# Designing a minibinder against a Microbacterium CdiI immunity protein

The target was a CdiI immunity protein domain-containing protein from Microbacterium, possibly one domain of the full protein.

Target sequence: MTSDAVLSDAVFRYVGLDVSPLPGRHPERIQSSEERAEVEGIIARLDAVEPDETADDLFDWAEREVDRLLATGPDLNAQAREALVSLLSFTWR

Starting minibinder, 67 residues: MQRVASDASLALKEEFVERLSEIREENGSVSEEEFLEAMEEYIEYEKENGFPPYSEKQYRAVYKFFQ

Folding the sequences together gives this model.
């Protein structure tokens, strides 16, 4: 089982906010296949989120959805949380 | 409504990043005033070209990289 700290780093590297201001999807940046599978499981849950057409702000909506996802999942650090929020908000436009 | 991304919208995000990078190279940093001026220009470009606008918070997420 991957620790929360290791998983947080892997999420951050997957999204790529360590090297770019824009989020992306970079499974190749995670060397451990176990870590990659865990991160991709999180991303799959994120990708299953249905957009709320009534939301005033996509970023605020993304924060709520990520917080909901993480409430029942791993305890990621703030950096990883923000990476997921960025990725979700920029996915929906 | 479906998830969508357009090449023009993606290019706009990259152009905004390049603008902030240029400001940082020239001034050593990107002040909030410089960020707000750039953001307003890109919001106006989005309106003029019929793009759904990014939220200010999305622009601010980009700006965090330069702080």
């Amino acid at each position: 089982m991957t620790s929360d700290a290791v998983l947080s780093d892997a999420v951050f590297r997957y999204v790529g906010l360590d090297v770019s201001p824009l989020p992306g999807r970079h499974p190749e940046r995670i060397q451990s296949s176990e870590e990659r599978a865990e991160v991709e499981g999180i991303i799959a849950r994120l990708d299953a989120v249905e957009p709320d057409e009534t939301a005033d702000d996509l970023f605020d909506w993304a924060e709520r959805e990520v917080d909901r996802l993480l409430a029942t999942g791993p305890d990621l650090n703030a950096q990883a949380r923000e990476a997921l929020v960025s990725l979700l908000s920029f996915t929906w436009r | 409504m479906q998830r969508v991304a357009s090449d023009a919208s993606l290019a706009l995000k990259e152009e905004f990043v390049e603008r902030l990078s240029e400001i940082r190279e020239e001034n050593g940093s990107v002040s909030e005033e410089e960020f707000l001026e750039a953001m307003e220009e890109y919001i106006e470009y989005e309106k003029e070209n019929g793009f759904p606008p990014y939220s200010e918070k999305q622009y601010r997420a980009v700006y965090k990289f330069f702080q």

The structures and changes in binding described here were all computed, and none was measured.

The binder's opening loop lay along the end of the target chain, T91 to R93, with binder R3 forming a salt bridge to target D47 but also sitting near the like-charged R25. Helix 1 set K13 and V17 against the target's P21, L22 and F90 patch. Binder S9, E46, P52 and Y54 surrounded target R93, while helix 3 stretched from the target's F59 and D60 to its V19–P21 loop. Each step changed the parent sequence, the best design up to then, and was compared with it.

Step 1. Changing S to T at position 9 and K to R at position 13 was expected to leave binding about as it was. In helix 1, T9 lost serine's hydrogen bond to target R93, while R13 lay against target L22 and F90 as lysine had. Binder R3 left both target D47 and R25, and binder A5 gained a backbone hydrogen bond with target T91. The parent sequence stayed.

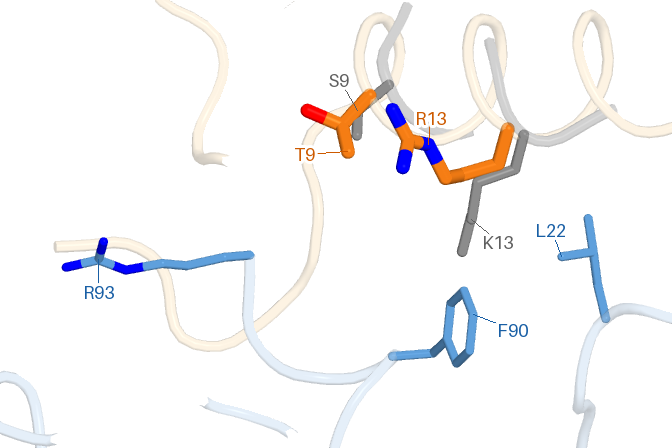
K13R and S9T, with old side chains in gray, new ones in orange, and target L22, F90 and R93 in blue. The close-ups each come from a single predicted structure, whose polar contacts are dashed; the discussion ignores those that don't recur across predictions.

Step 2. When introduced into this binder, V to I at position 4 and Y to N at position 54 had little predicted effect on binding. The longer I4 reached target W92 from the opening loop, while N54, in the loop before helix 3, gave up tyrosine's contacts with target F90 and R93. A gain may have offset a loss. Neither change was kept.

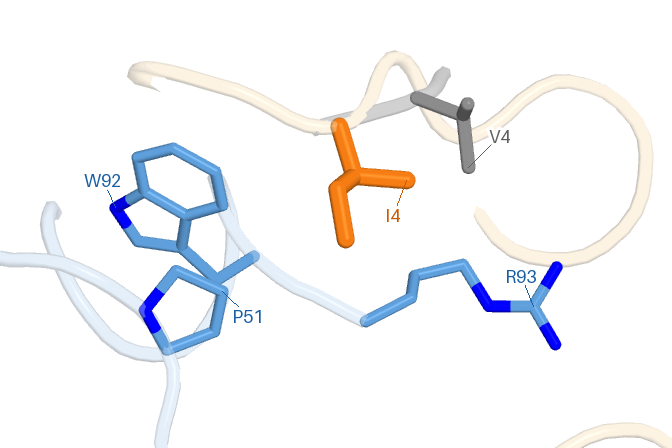
V4I beside target P51, W92 and R93.

Step 3. Introducing V to R at position 4 and K to I at position 13 greatly raised the predicted affinity. Where valine had only grazed the target, R4 rested on its W92, and binder R3 and A5 made backbone hydrogen bonds with target R93 and T91. I13 touched target L22, though not F90. Arginine suits an aromatic face and isoleucine a greasy neighbour, so either could have helped. This became the parent sequence.

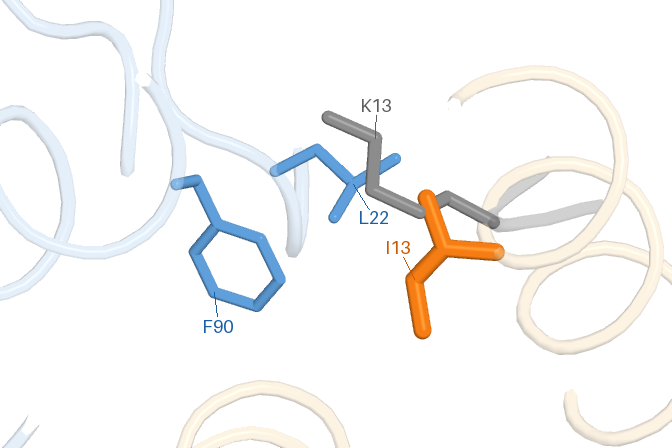
K13I beside target L22 and F90.

Step 4. Changing P to W at position 52 and Y to M at position 54 was expected to weaken binding greatly. W52 traded proline's packing against target R93 for a backbone hydrogen bond, and M54 still met target F90 and R93. Binder S9 and Q58 lost packing against target R93 and S89, respectively. The bulky tryptophan may have disturbed the loop, and both changes were dropped.

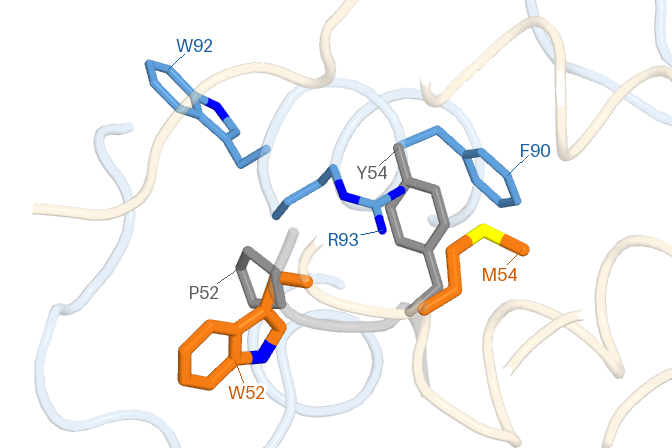
Y54M and P52W near target F90, W92 and R93.

Step 5. When introduced together, V to F at position 17 and E to A at position 46 severely impaired predicted binding. The binder could not be placed reliably, so the new contacts were unknown. Phenylalanine may have crowded target P21 and L22, where valine had fitted, and alanine in helix 2 could not keep glutamate's salt bridge to target R93. The parent sequence stood.

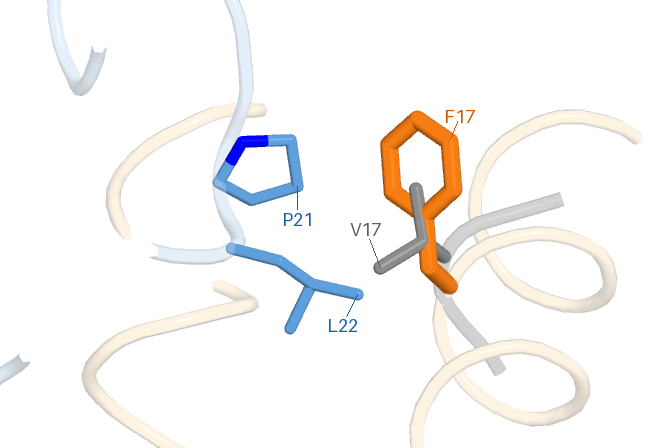
V17F with target P21 and L22.

Step 6. Introducing V to M at position 17 and F to L at position 51 sharply lowered the predicted affinity. M17 still met target P21 and L22, but L51 lost the contact that the loop's phenylalanine had made with target R93. The salt bridge from binder E46 to R93 also vanished. A loosened hold on that arginine was one plausible cause, and extra length at 17 another. Both were discarded.

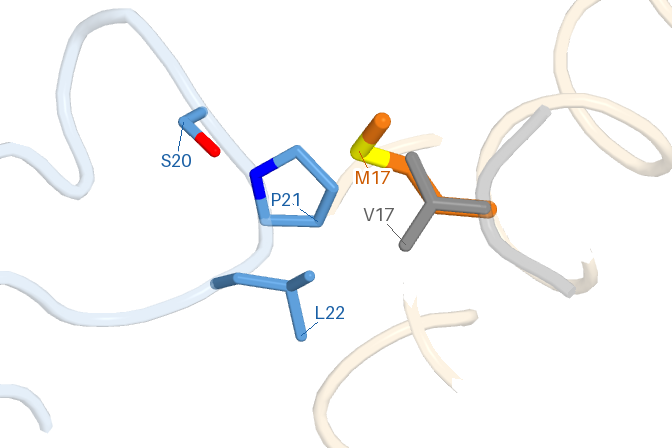
V17M beside target S20, P21 and L22.

Step 7. Changing V to A at position 62 and F to M at position 65, both in helix 3, was expected to weaken binding greatly. A62 touched target F90 instead of P21, and M65 left the target's V19, S20 and P21 for L17 and E82. Both thus abandoned the proline, whose ring offers a good nonpolar surface, and this probably mattered. Neither was kept.

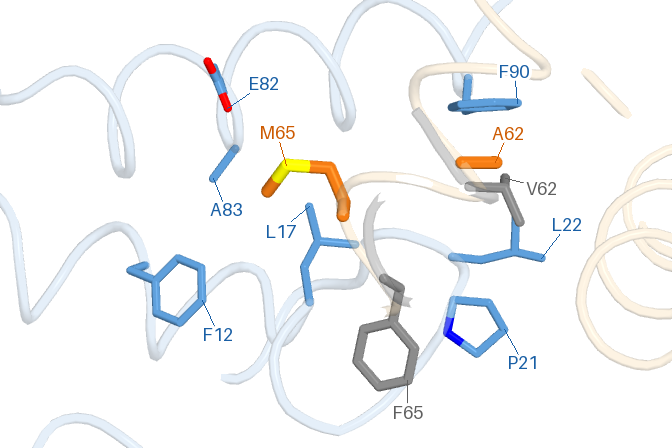
F65M and V62A among target L17, P21, E82 and F90.

Step 8. When introduced into the binder, L to E at position 10 and F to Y at position 65 impaired predicted binding. L10 in helix 1 had only brushed target F90, and E10 made no lasting contact. Y65 retained target P21 but lost V19 and S20, perhaps because its hydroxyl fitted poorly against that loop. The parent sequence was retained.

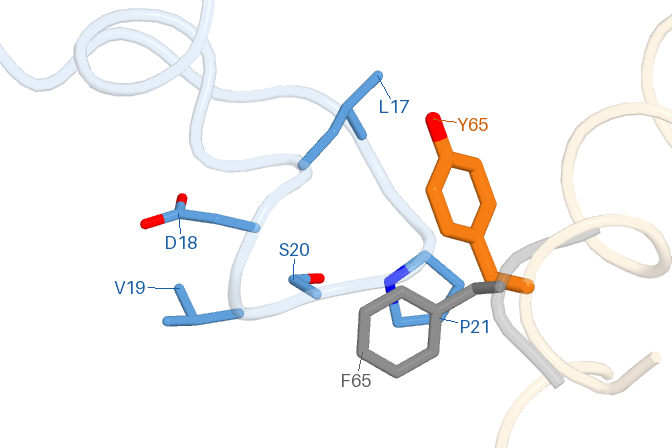
F65Y beside the target loop from L17 to P21.

Step 9. Introducing V to Q at position 17 and F to R at position 65 greatly lowered the predicted affinity. Q17 kept valine's neighbours but brought a polar amide to the nonpolar P21 and L22 of the target. R65 lost target V19 and S20, stayed against P21, and reached L17, hydrogen bonding to its backbone. Both changes put polar groups near the same proline, a possible cost, and both were dropped.

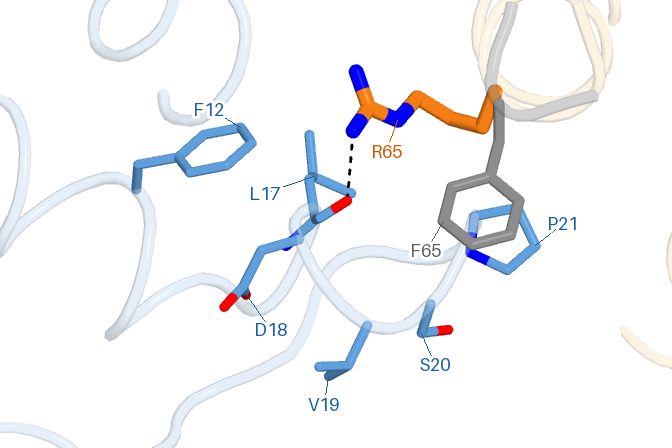
F65R with target L17, V19, S20 and P21.

Step 10. Changing I to M at position 13 and F to R at position 65 was expected to leave binding roughly unchanged. M13 reached target F90 as well as L22, and R65 again lay against target L17 and P21. Arginine was therefore tolerable here, which cast suspicion on Q17 in step 9, although M13 might have masked a cost. The parent sequence stayed.

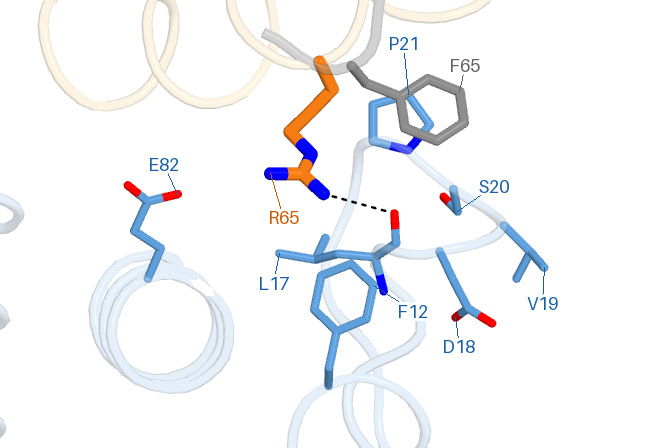
F65R near target L17, P21 and E82.

Step 11. When introduced together, Y to L at position 54 and A to L at position 61 had little effect on predicted binding. L54 kept target R93 but lost F90. In helix 3, alanine had scarcely reached target F59, whereas L61 nestled against F59, E82 and S86. The added packing may have balanced the lost ring, and neither change was adopted.

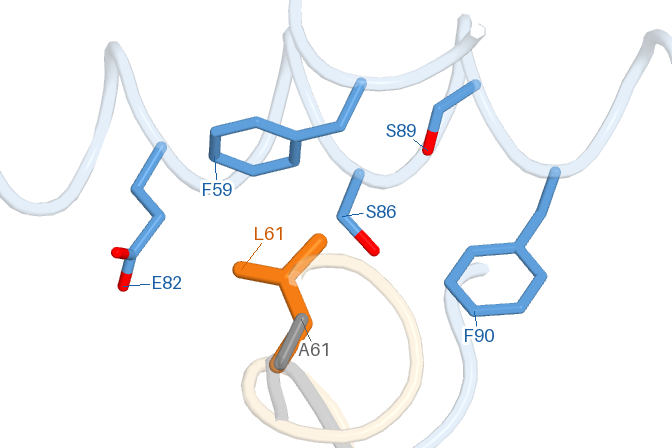
A61L among target F59, E82 and S86.

Step 12. Introducing K to R at position 57 and F to Q at position 65 lowered the predicted affinity. R57, early in helix 3, kept the contact with target F59 and the salt bridge to D60, and added a bridge to E63. Q65 held only target P21, losing V19 and S20. The extra charge pairing apparently did not make up for the lost aromatic surface, so the parent sequence stood.

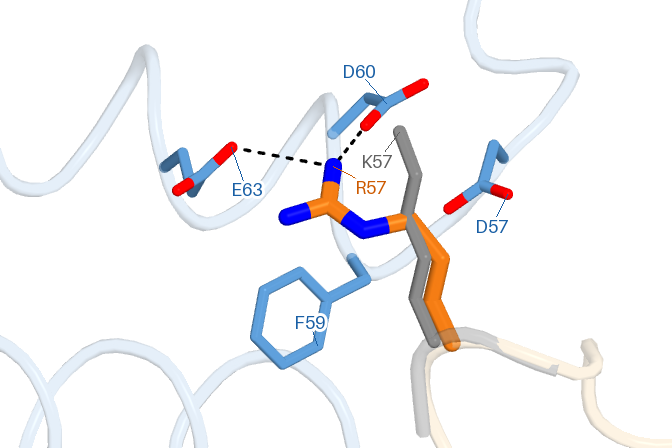
K57R with target F59, D60 and E63.

Step 13. Changing R to K at position 4 and K to Q at position 57 was expected to weaken binding. K4 still lay on target W92, though without arginine's flat guanidinium group. Q57 stayed against target F59 but reduced the salt bridge with D60 to a neutral hydrogen bond. Either difference could have been responsible, and both changes were discarded.

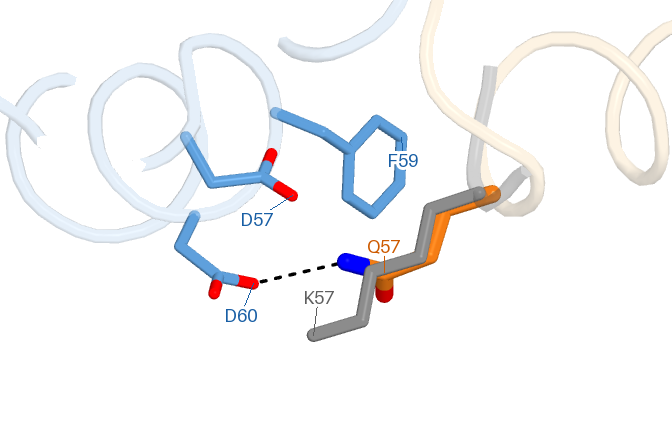
K57Q beside target D57, F59 and D60.

Step 14. When introduced into this binder, A to W at position 5 and E to D at position 46 impaired predicted binding. The shorter D46 preserved the salt bridge to target R93. W5, however, lost the backbone hydrogen bond with target T91, and binder R3 lost its own with R93, suggesting that the large ring displaced the opening loop. Neither was kept.

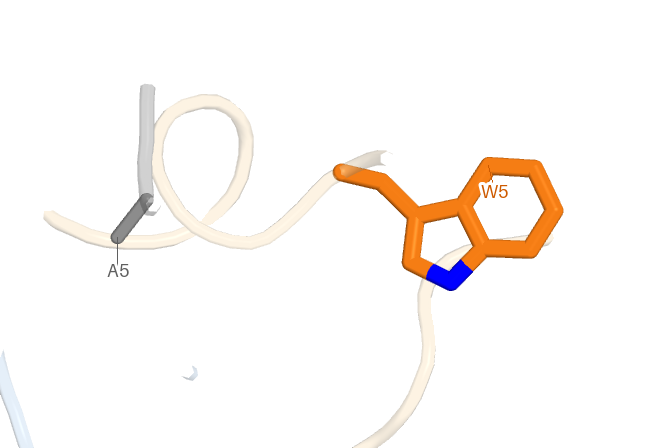
A5W, with the old binder laid onto the new pose and no target residue close enough to be drawn.

Step 15. Introducing K to Y at position 57 and V to G at position 62 sharply lowered the predicted affinity. No dependable placement emerged, leaving the cause uncertain. Tyrosine lacked the charge that had paired with target D60, while glycine removed the side chain that had touched target P21 and may have destabilized helix 3. The parent sequence stayed.

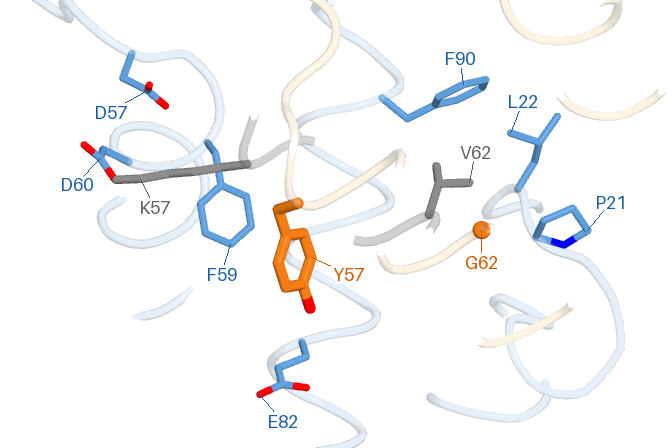
K57Y and V62G with target P21, F59, D60 and F90.

Step 16. Changing Q to Y at position 2 and V to A at position 17 was expected to improve binding. In the opening loop, Y2 kept glutamine's contacts with target P51 and L58, spread onto D52 and A55, and hydrogen bonded to the A55 backbone. A17 touched only target P21, while binder E14 met L22. The broad ring may have helped, as may the smaller residue at 17. Both entered the parent sequence.

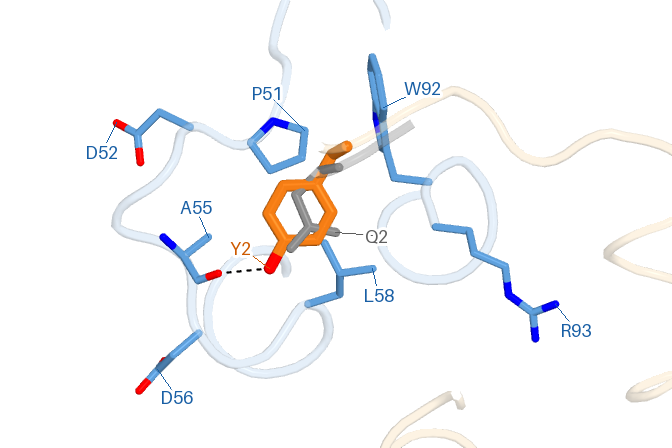
Q2Y among target P51, D52, A55 and L58.

Step 17. When introduced together, R to H at position 3 and P to R at position 52 improved predicted binding. H3 preserved the backbone pairing with target R93. Where proline had simply leaned on R93, R52 hydrogen bonded to it through its own backbone and also bonded to the R93 backbone. W52 had made only the former link, so the latter may have helped. Both changes were carried forward.

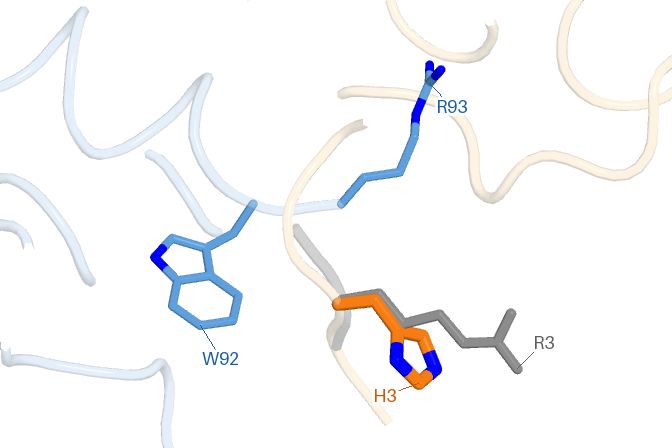
R3H beside target W92 and R93.

Step 18. Introducing A to G at position 5 and A to L at position 61 left the predicted affinity about the same. G5 kept the backbone hydrogen bond with target T91. L61 again filled space by target F59, E82 and S86, and now F90, but binder Q58 lost contact with F59. As in step 11, the added packing came with no clear net gain, and the parent sequence stayed.

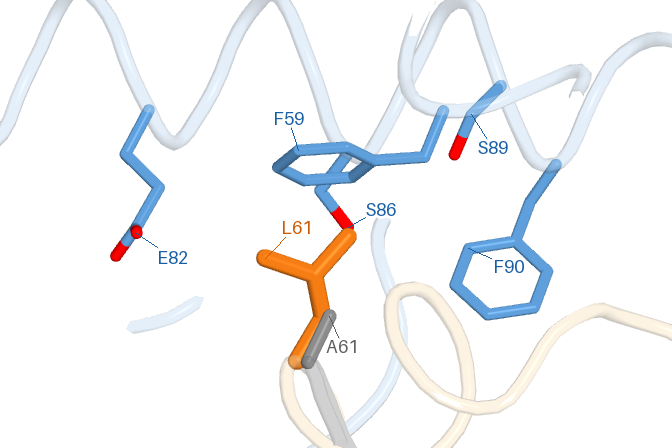
A61L among target F59, E82, S86 and F90.

The best design came from step 17 and carried Y2, H3, R4, I13, A17 and R52. Its modelled interface was confident, and it was predicted to bind far better than the starting design.

Final sequence: MYHRASDASLALIEEFAERLSEIREENGSVSEEEFLEAMEEYIEYEKENGFRPYSEKQYRAVYKFFQ

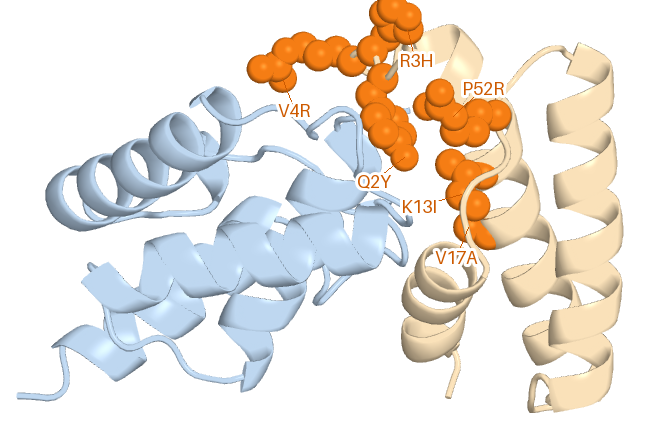
The whole final complex, with the target in pale blue, the binder in pale orange, and side chains that differ from the start as orange spheres.

Because changes came in pairs, what this target wants from each position remained an inference. The predictions favored an opening loop that paired its backbone with target T91 and R93, with tyrosine at binder position 2 against target P51, A55 and L58, arginine at 4 over target W92, and a small residue at 5. Around target R93, they favored an acid at binder position 46, an aromatic ring at 51 and a hydrogen-bonding arginine at 52, while 54 was more forgiving.

Against target P21, L22 and F90, the predictions favored a nonpolar side chain at binder position 13, a small one at 17, and valine at 62. Phenylalanine at 65 was never bettered, although arginine was tolerated in one pairing. Near target F59 and D60, they favored lysine at 57, with Q58 remaining alongside and contacting target S89. They argued against tryptophan at 5 or 52, anything longer than valine at 17, shrinking 62, and removing the charge at 46 or 57.